# Substitutions in a nanobody against a tick globin

The target is a putative globin from Ixodes scapularis.

Target sequence: MSWLFGSASADMPSTKTGLTTSDKCAIKDTWTMFRRETRTNALSLFVALFSRYPEYQKMFPNFADVALKDMMQCPSLTAHALTVIYALASIIESIDDENTMVELIKKNIRNHVRRSVTPEHFVNINNLLIEVMQVKLRSRMTASVIVSWKKFFAMHDAVTRQTYDEFRAQSAVERAAGTSNSGV

Starting nanobody, numbered sequentially along the chain: QVQLVESGGGLVQAGGSLRLSCAASGFRFGVWRMEWYRQAPGKEREGVAAIGGKGHGTRYADSVKGRFTISRDNAKNTVYLQMNSLKPEDTAVYYCNVYPIELGVPEGDYWGQGTQVTVSA

Co-folded model of the target and the binder:
């Protein structure tokens, strides 16, 4: 081993996100592989989501009553699934600019705080995405890669809950002041 | 070979209760979403309740919410529908259904033969 052994500690977790350079590389590499079949994989995620959590389907009026057997041919579900995957892609593509990445997460969460979507919904979707990636990418999803993805989604969950807490605190201040506010 | 067998139907007075069972075999029972449907005479088949795989996520038709409870026992490969506060409008043949779909690839659409539920006034 060379003079670079002193740099083993140089791959330290970010103080902002907890991610190491190795984590970011693993996430980017496997995400690139997953994106090669974006449409199919986005649909697979949502079919798996509604198979695991049937109650989540009623949150989507445009496909609330679509049977599982018809979902793969449902254009409104396909459009929504692609929108979700592209939103996540924009977050992941910013992983090396952690300030922008965190702001992209917050922006996405702010769009959801009024829609009866909770942080637990995001946790369940994110965990299921890891499962879908394991099946789709097989041996490329090694134990260490899975740990990297779990760290990424733990950071996402922390930002999500912080954003919800900020929304609730701002709403309480505005109610105490007698001000009506549609939020940001 | 996937098989679904419903039981527990019968005649009951309004306000009464019944518990339907769907015994399942021939697939990985705990992984897949299981559903109950019903079909009244002269009407289209409608979804009644669904229960998700691995978890206990559930969904109900508005007409039965609060009265019916879907559950599963993965050790017995059985799905249940507990029907309380039954109404004449609940009279129908009740069917169990599974649509196993692995990674967007369907493995089939499987139905039981149904069990009759009749609710008298």
């Amino acid at each position: 081993m060379s003079w670079l052994f002193g740099s083993a500690s140089a791959d330290m977790p970010s103080t902002k996100t907890g991610l190491t350079t190795s984590d970011k590389c693993a996430i980017k590499d496997t995400w690139t592989m997953f994106r090669r079949e974006t449409r199919t994989n986005a649909l697979s995620l949502f079919v798996a989501l509604f198979s695991r959590y049937p109650e989540y389907q009623k949150m989507f009026p445009n496909f609330a009553d679509v049977a599982l057997k018809d979902m793969m041919q449902c254009p409104s579900l396909t459009a929504h699934a692609l929108t979700v995957i592209y939103a996540l892609a924009s977050i992941i593509e910013s992983i090396d600019d952690e300030n922008t990445m965190v702001e992209l997460i917050k922006k996405n969460i702010r769009n959801h705080v009024r829609r009866s979507v909770t942080p637990e919904h995001f946790v369940n979707i994110n965990n299921l995405l890891i499962e879908v990636m394991q099946v789709k990418l097989r041996s490329r999803m090694t134990a260490s890669v899975i740990v990297s993805w779990k760290k990424f989604f733990a950071m996402h969950d922390a930002v999500t809950r912080q954003t919800y807490d900020e929304f609730r605190a701002q709403s309480a201040v505005e109610r105490a002041a007698g001000t009506s506010n549609s939020g940001v | 070979q996937v098989q679904l067998v419903e039981s527990g139907g019968g005649l009951v007075q309004a306000g009464g209760s019944l518990r339907l069972s769907c015994a399942a075999s021939g697939f990985r029972f705990g992984v897949w979403r299981m559903e109950w449907y019903r079909q009244a005479p002269g009407k289209e088949r409608e979804g009644v309740a669904a229960i998700g795989g691995k978890g206990h996520g559930t969904r109900y038709a508005d007409s039965v919410k609060g009265r019916f409870t879907i559950s599963r026992d993965n050790a017995k490969n059985t799905v249940y529908l507990q029907m309380n506060s039954l109404k004449p409008e609940d009279t129908a043949v009740y069917y169990c259904n599974v649509y196993p779909i692995e990674l967007g690839v369907p493995e089939g659409d499987y139905w039981g033969q149904g069990t009759q539920v009749t609710v008298s006034a």

Every structure and every effect on binding described here is predicted by computation, not measured.

1. The first mutant combines G52->N in CDR2 with L103->R in CDR3, and it ranks far lower than the starting design. Originally, binder G52 grazes target S51, R52 and P54, while L103 rests against target V135 and K136 and hydrogen-bonds through its backbone to target S44. The mutant cannot be placed reliably on the target. Arginine may bring an unwelcome positive charge beside target K136, and asparagine may crowd the space next to the target's helical surface.

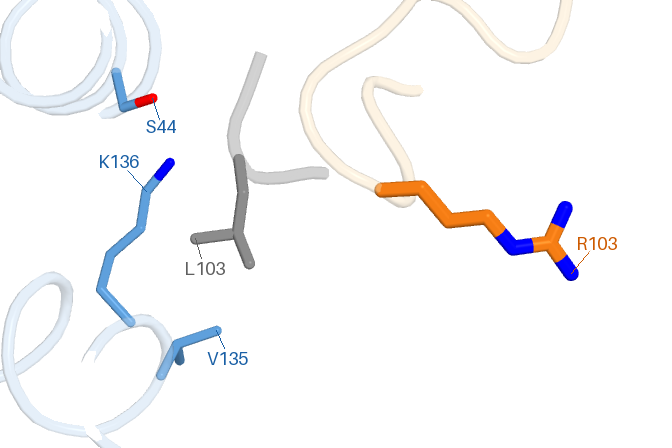
L103->R laid onto the earlier pose near target S44, V135 and K136, with the old side chain gray, the new one orange and target residues blue. Each close-up shows one of several predicted models, with close polar atoms joined by dashes; the discussion ignores those that don't recur across predictions.

2. With I51->T and G52->D in CDR2, predicted binding is weaker than for the starting design. Both original residues make only glancing contact around target P54, and the model settles on no dependable arrangement for their replacements. Glycine takes little room and permits unusual backbone angles, so aspartate may disturb the loop. The loss of hydrophobic bulk at binder position 51 could also contribute.

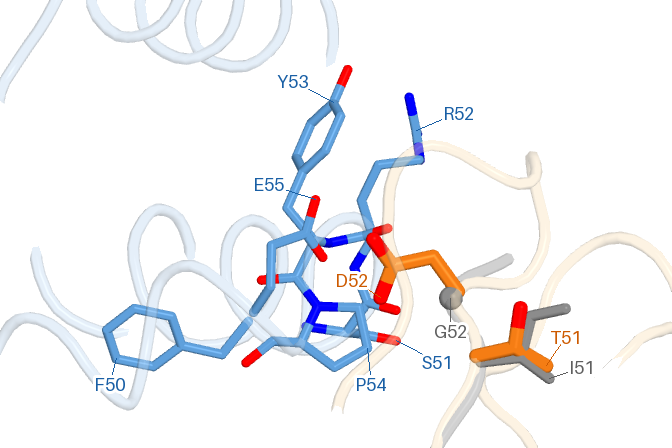
I51->T and G52->D superimposed on the earlier pose, beside target F50 through E55.

3. Two binder glycines are replaced in G52->S and G104->L, a pair the calculation disfavors relative to the starting design. G104, in CDR3, originally just brushes target S44 and M72. The mutant's binding geometry is uncertain, and such light contacts do not explain the decline. One or both loops may need the backbone freedom of glycine.

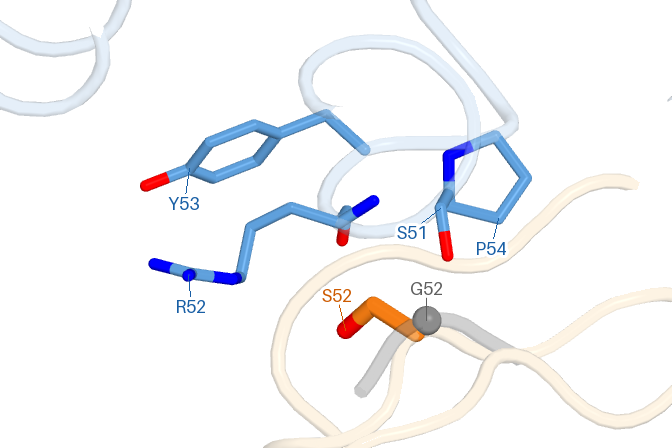
G52->S laid onto the earlier pose, with target S51, R52, Y53 and P54.

4. The CDR3 substitutions Y99->S and D109->N make predicted binding much weaker. In the starting design, the ring of binder Y99 lies against target L68 and K69, and binder D109 sits at the edge of contact with the same lysine. No reliable complex emerges for the mutant. Serine probably cannot cover the surface that tyrosine does, and asparagine gives up a negative charge that may attract target K69.

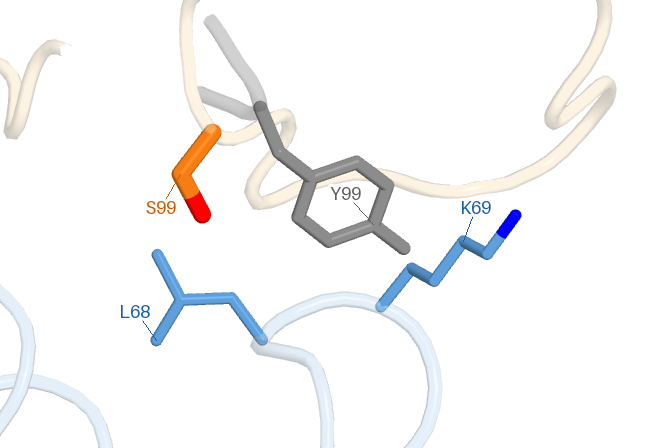
Y99->S overlaid on the earlier pose, next to target L68 and K69.

5. A mutant carrying Y99->D and G104->Y ranks far below the starting design. Its position on the target is unresolved, but aspartate would put a short, charged group where an aromatic ring meets target L68. Even with target K69 nearby, that charge may be a poor exchange for nonpolar contact. The bulky tyrosine at binder position 104 could separately distort CDR3.

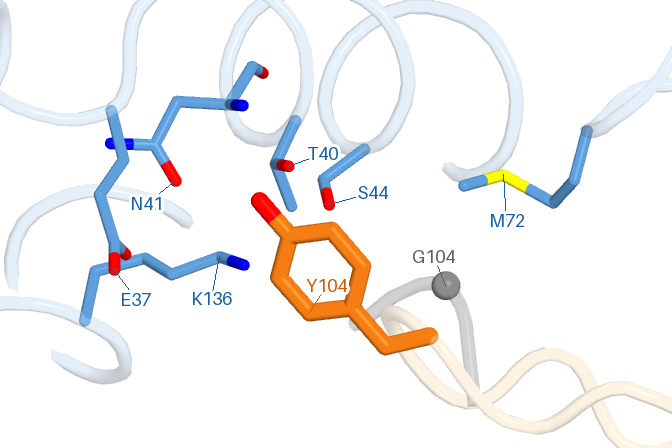
G104->Y laid onto the earlier pose, among target E37, T40, N41, S44, M72 and K136.

6. The calculation strongly disfavors I51->Y together with G52->A, so the starting design remains the best design so far. Both substitutions add bulk where CDR2 skims the target around P54, and the new contacts cannot be assigned with confidence. Asparagine, aspartate, serine and alanine at binder position 52 all accompany a decline. This suggests a need for glycine, although none of them is tested alone.

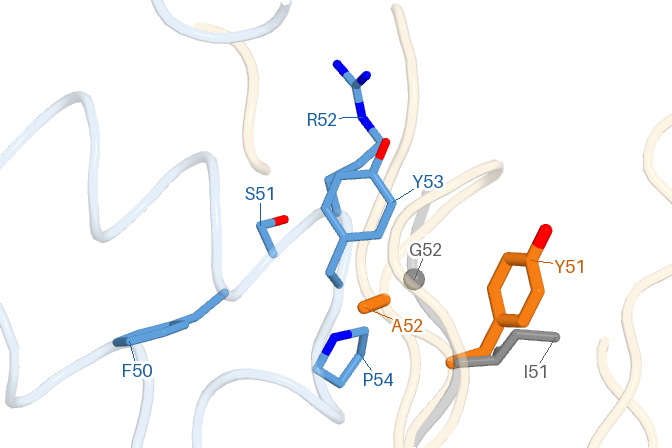
I51->Y and G52->A superimposed on the earlier pose, alongside target F50 through P54.

7. Pairing K54->D in CDR2 with E102->D in CDR3 gives stronger predicted binding, and this mutant becomes the best design so far. Binder K54 forms a salt bridge with target E131 but also presses against the like-charged target R52, whereas D54 has no persistent contact. Binder position 102 only grazes target V135 with either side chain. The nanobody shifts, bringing its W32 against target A48 and S51 and letting its E35 hydrogen-bond to the backbone of target L68. Binder K65 moves away from the like charge of target K58, while binder R33 loses its packing with target P54 and L68. Relief of repulsion plausibly outweighs the lost salt bridge, though the two substitutions cannot be separated.

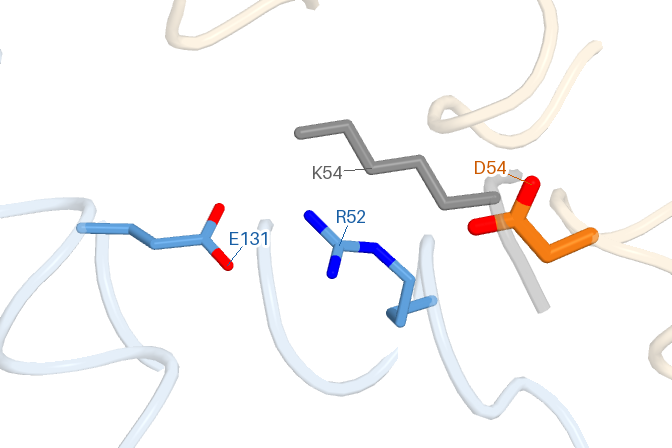
K54->D, shown with target R52 and E131.

8. Adding Y99->N and I101->V to the best design so far yields a mutant that ranks much lower. In the shifted arrangement, binder Y99 contacts target V47, L68 and M72, and binder I101 nestles among target S44, V47, A48 and V135. The mutant has no trustworthy bound structure. Both replacements are smaller, so they probably leave this largely nonpolar surface poorly covered.

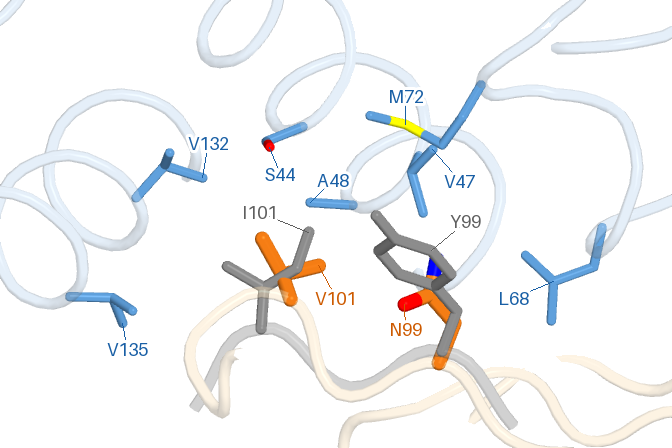
Y99->N and I101->V laid onto the earlier pose, near target S44, V47, A48, L68, M72 and V135.

9. Predicted binding becomes much stronger with A50->L in CDR2 and I101->F in CDR3, and both are carried forward. Binder A50 has no stable contact at this stage, but leucine reaches target P54. F101 lies against target S44 and A48, without the close contacts of isoleucine to target V47 and V135. Binder W32 now meets target R52, and binder R33 regains target P54 and forms a backbone hydrogen bond with target S51. In exchange, binder E35 and Y37 lose hydrogen bonds to the backbone of target L68 and K69, and binder Y99 leaves target M72. The larger nonpolar side chains may seat the nanobody better on the helices, but neither can take the credit alone.

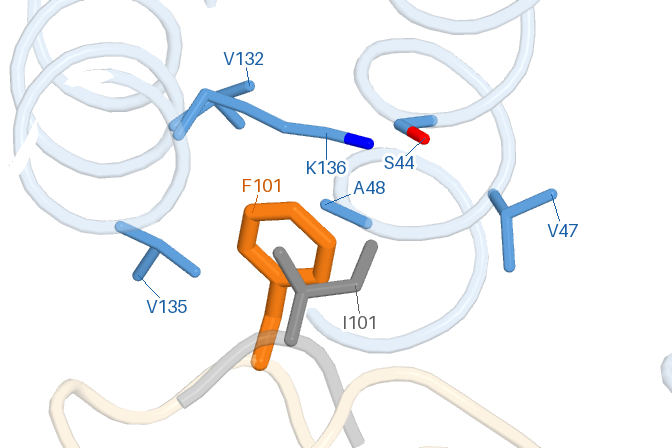
I101->F among target S44, V47, A48, V132, V135 and K136.

10. The single substitution F101->Y is strongly disfavored by the calculation, so phenylalanine stays. Tyrosine keeps the contacts with target S44 and A48, reaches target K136, and hydrogen-bonds to both S44 and K136. Elsewhere, binder E35 and Y37 lose their packing against target L68 and K69, respectively. The only chemical difference is a hydroxyl group. Removing it from water, or adjusting the interface to fit it, may cost more than its hydrogen bonds return.

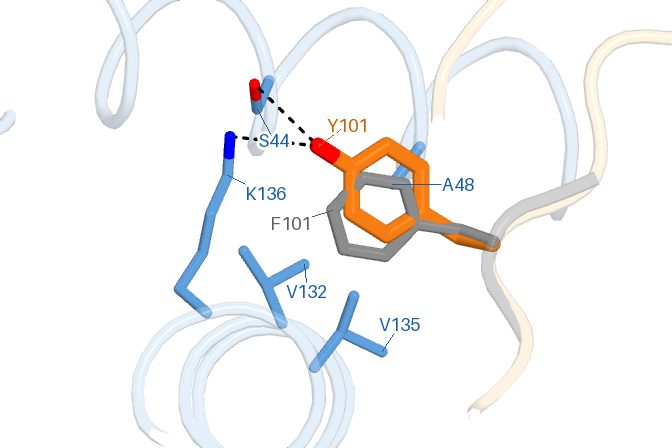
F101->Y with target S44, A48, V132, V135 and K136.

11. With L103->I alone, the mutant ranks higher and becomes the best design so far. By this stage binder L103 only skims target Q134 and V135. Isoleucine sits firmly against both and also reaches target R138 in the adjoining loop. Binder R28 is no longer close to the like charge of target R52, although binder E35 and Y37 lose packing with target L68 and A67. Leucine and isoleucine have the same size, so the gain probably comes from shape, with branching nearer the backbone suiting this helix end.

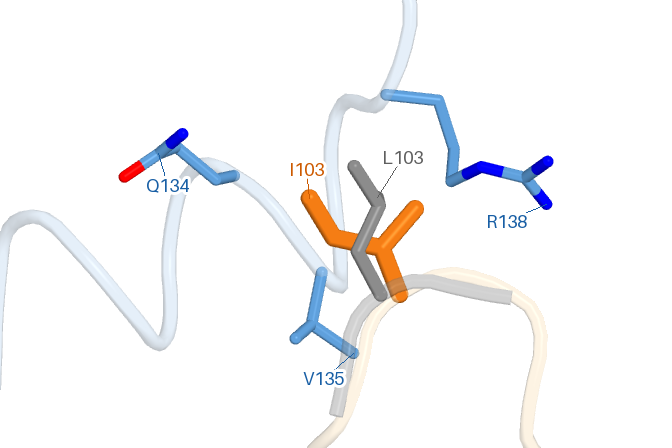
L103->I beside target Q134, V135 and R138.

12. Together, D102->T and I103->F make predicted binding far weaker, and neither is kept. Binder position 102 remains in marginal contact with target V135. Despite its size, phenylalanine only grazes target Q134, V135 and R138, where isoleucine fits closely. Binder F101 trades target V47 for V132 and V135, binder V31 gains a backbone hydrogen bond to target R52, and binder H56 loses its hold on target E55. The ring may fit poorly and displace its neighbors, and the lost negative charge may matter too.

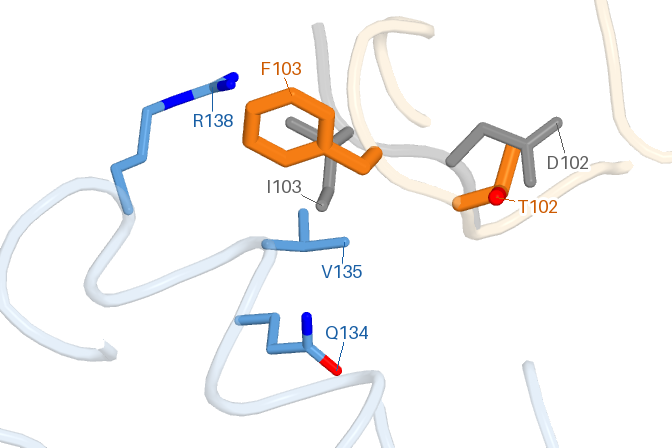
D102->T and I103->F near target Q134, V135 and R138.

13. The CDR3 pair D102->Q and E107->V ranks far below the best design so far. Glutamine, like aspartate, scarcely reaches target V135. The clearer change is at binder E107, whose hydrogen bond to target S44 and salt bridge with target K136 give way to a faint contact between valine and target V135. Losing these polar links is a likely cause, although the mutant also removes the charge at binder position 102.

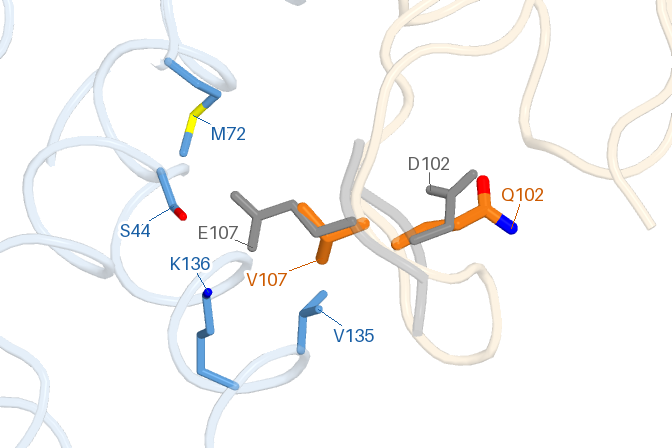
D102->Q and E107->V with target S44, M72, V135 and K136.

14. When Y99->N accompanies F101->Y, the calculation strongly disfavors the mutant. Binder N99 retains the backbone hydrogen bond to target S51 but loses the ring's contacts with target V47 and L68. Binder Y101 meets target S44, V47 and A48 just as phenylalanine does. Lost nonpolar contact is a reasonable explanation, but F101->Y is already costly alone in an earlier design, so the share of each is unknown.

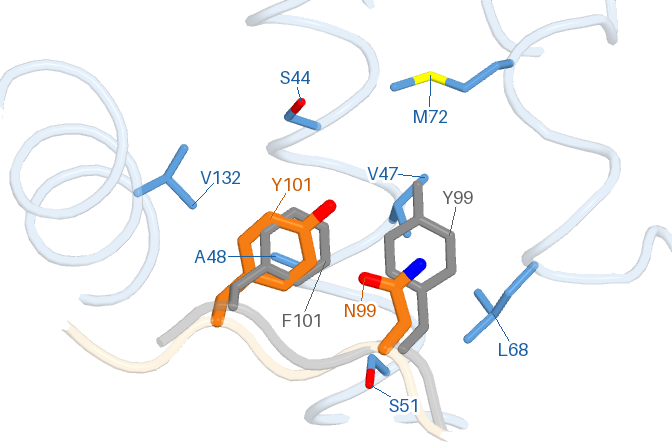
Y99->N and F101->Y among target S44, V47, A48, S51 and L68.

15. Combining R28->I in CDR1 with I103->N in CDR3 leaves predicted binding much weaker than for the best design so far. In that design, binder R28 forms a salt bridge with target E131, and binder I103 covers target Q134, V135 and R138. The model finds no convincing placement for the mutant. Each substitution plausibly mismatches its surroundings, one removing a complementary charge and the other putting a polar amide at a packing site.

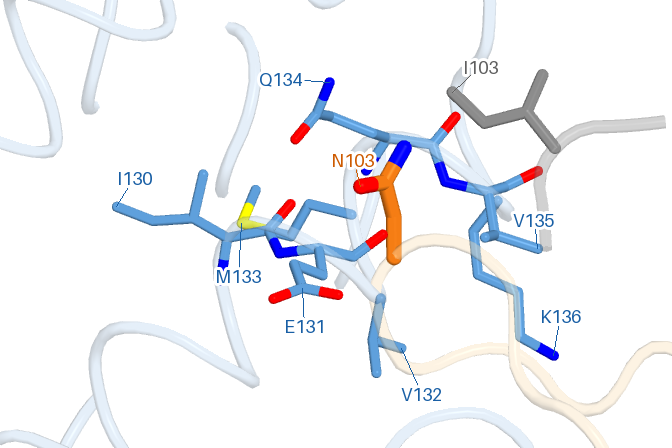
I103->N laid onto the earlier pose, along target I130 through K136.

The best design overall is mutant 11, which carries A50->L, K54->D, I101->F, E102->D and L103->I. It ranks far higher than the starting design, and its interface is predicted with confidence.

Final sequence: QVQLVESGGGLVQAGGSLRLSCAASGFRFGVWRMEWYRQAPGKEREGVALIGGDGHGTRYADSVKGRFTISRDNAKNTVYLQMNSLKPEDTAVYYCNVYPFDIGVPEGDYWGQGTQVTVSA

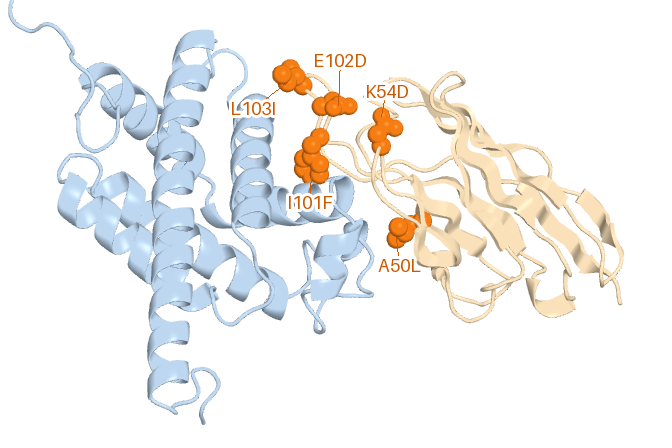
The whole final complex, with the target pale blue, the binder pale orange and the side chains that differ from the start as orange spheres.

Against this target, the predictions favor well-fitted nonpolar side chains on the helical surfaces. In CDR3 these are the ring of Y99 on target V47 and L68, phenylalanine at 101 on target S44, V47 and A48, and isoleucine at 103 on target Q134, V135 and R138. Binder W32, R33 and L50 cover the target around S51, R52 and P54, with R33 also hydrogen-bonding to target Q57 and the backbone of F50 and S51.

Around this core, the favored design pairs opposite charges: binder R28 with target E131, binder R59 with target D65, and binder E107 with target K136. Binder H56 adds hydrogen bonds to target R52 and E55, and binder D109 and W111 rest against target K69, though none of these surrounding residues is tested alone.

The predictions argue most directly against a hydroxyl on the ring at binder position 101, even when it adds hydrogen bonds. Paired substitutions further suggest avoiding a positive charge near target R52 and, in the binder, small polar residues at 99, aromatic or polar residues at 103, loss of the acid at 107, and replacement of the glycines at 52 and 104.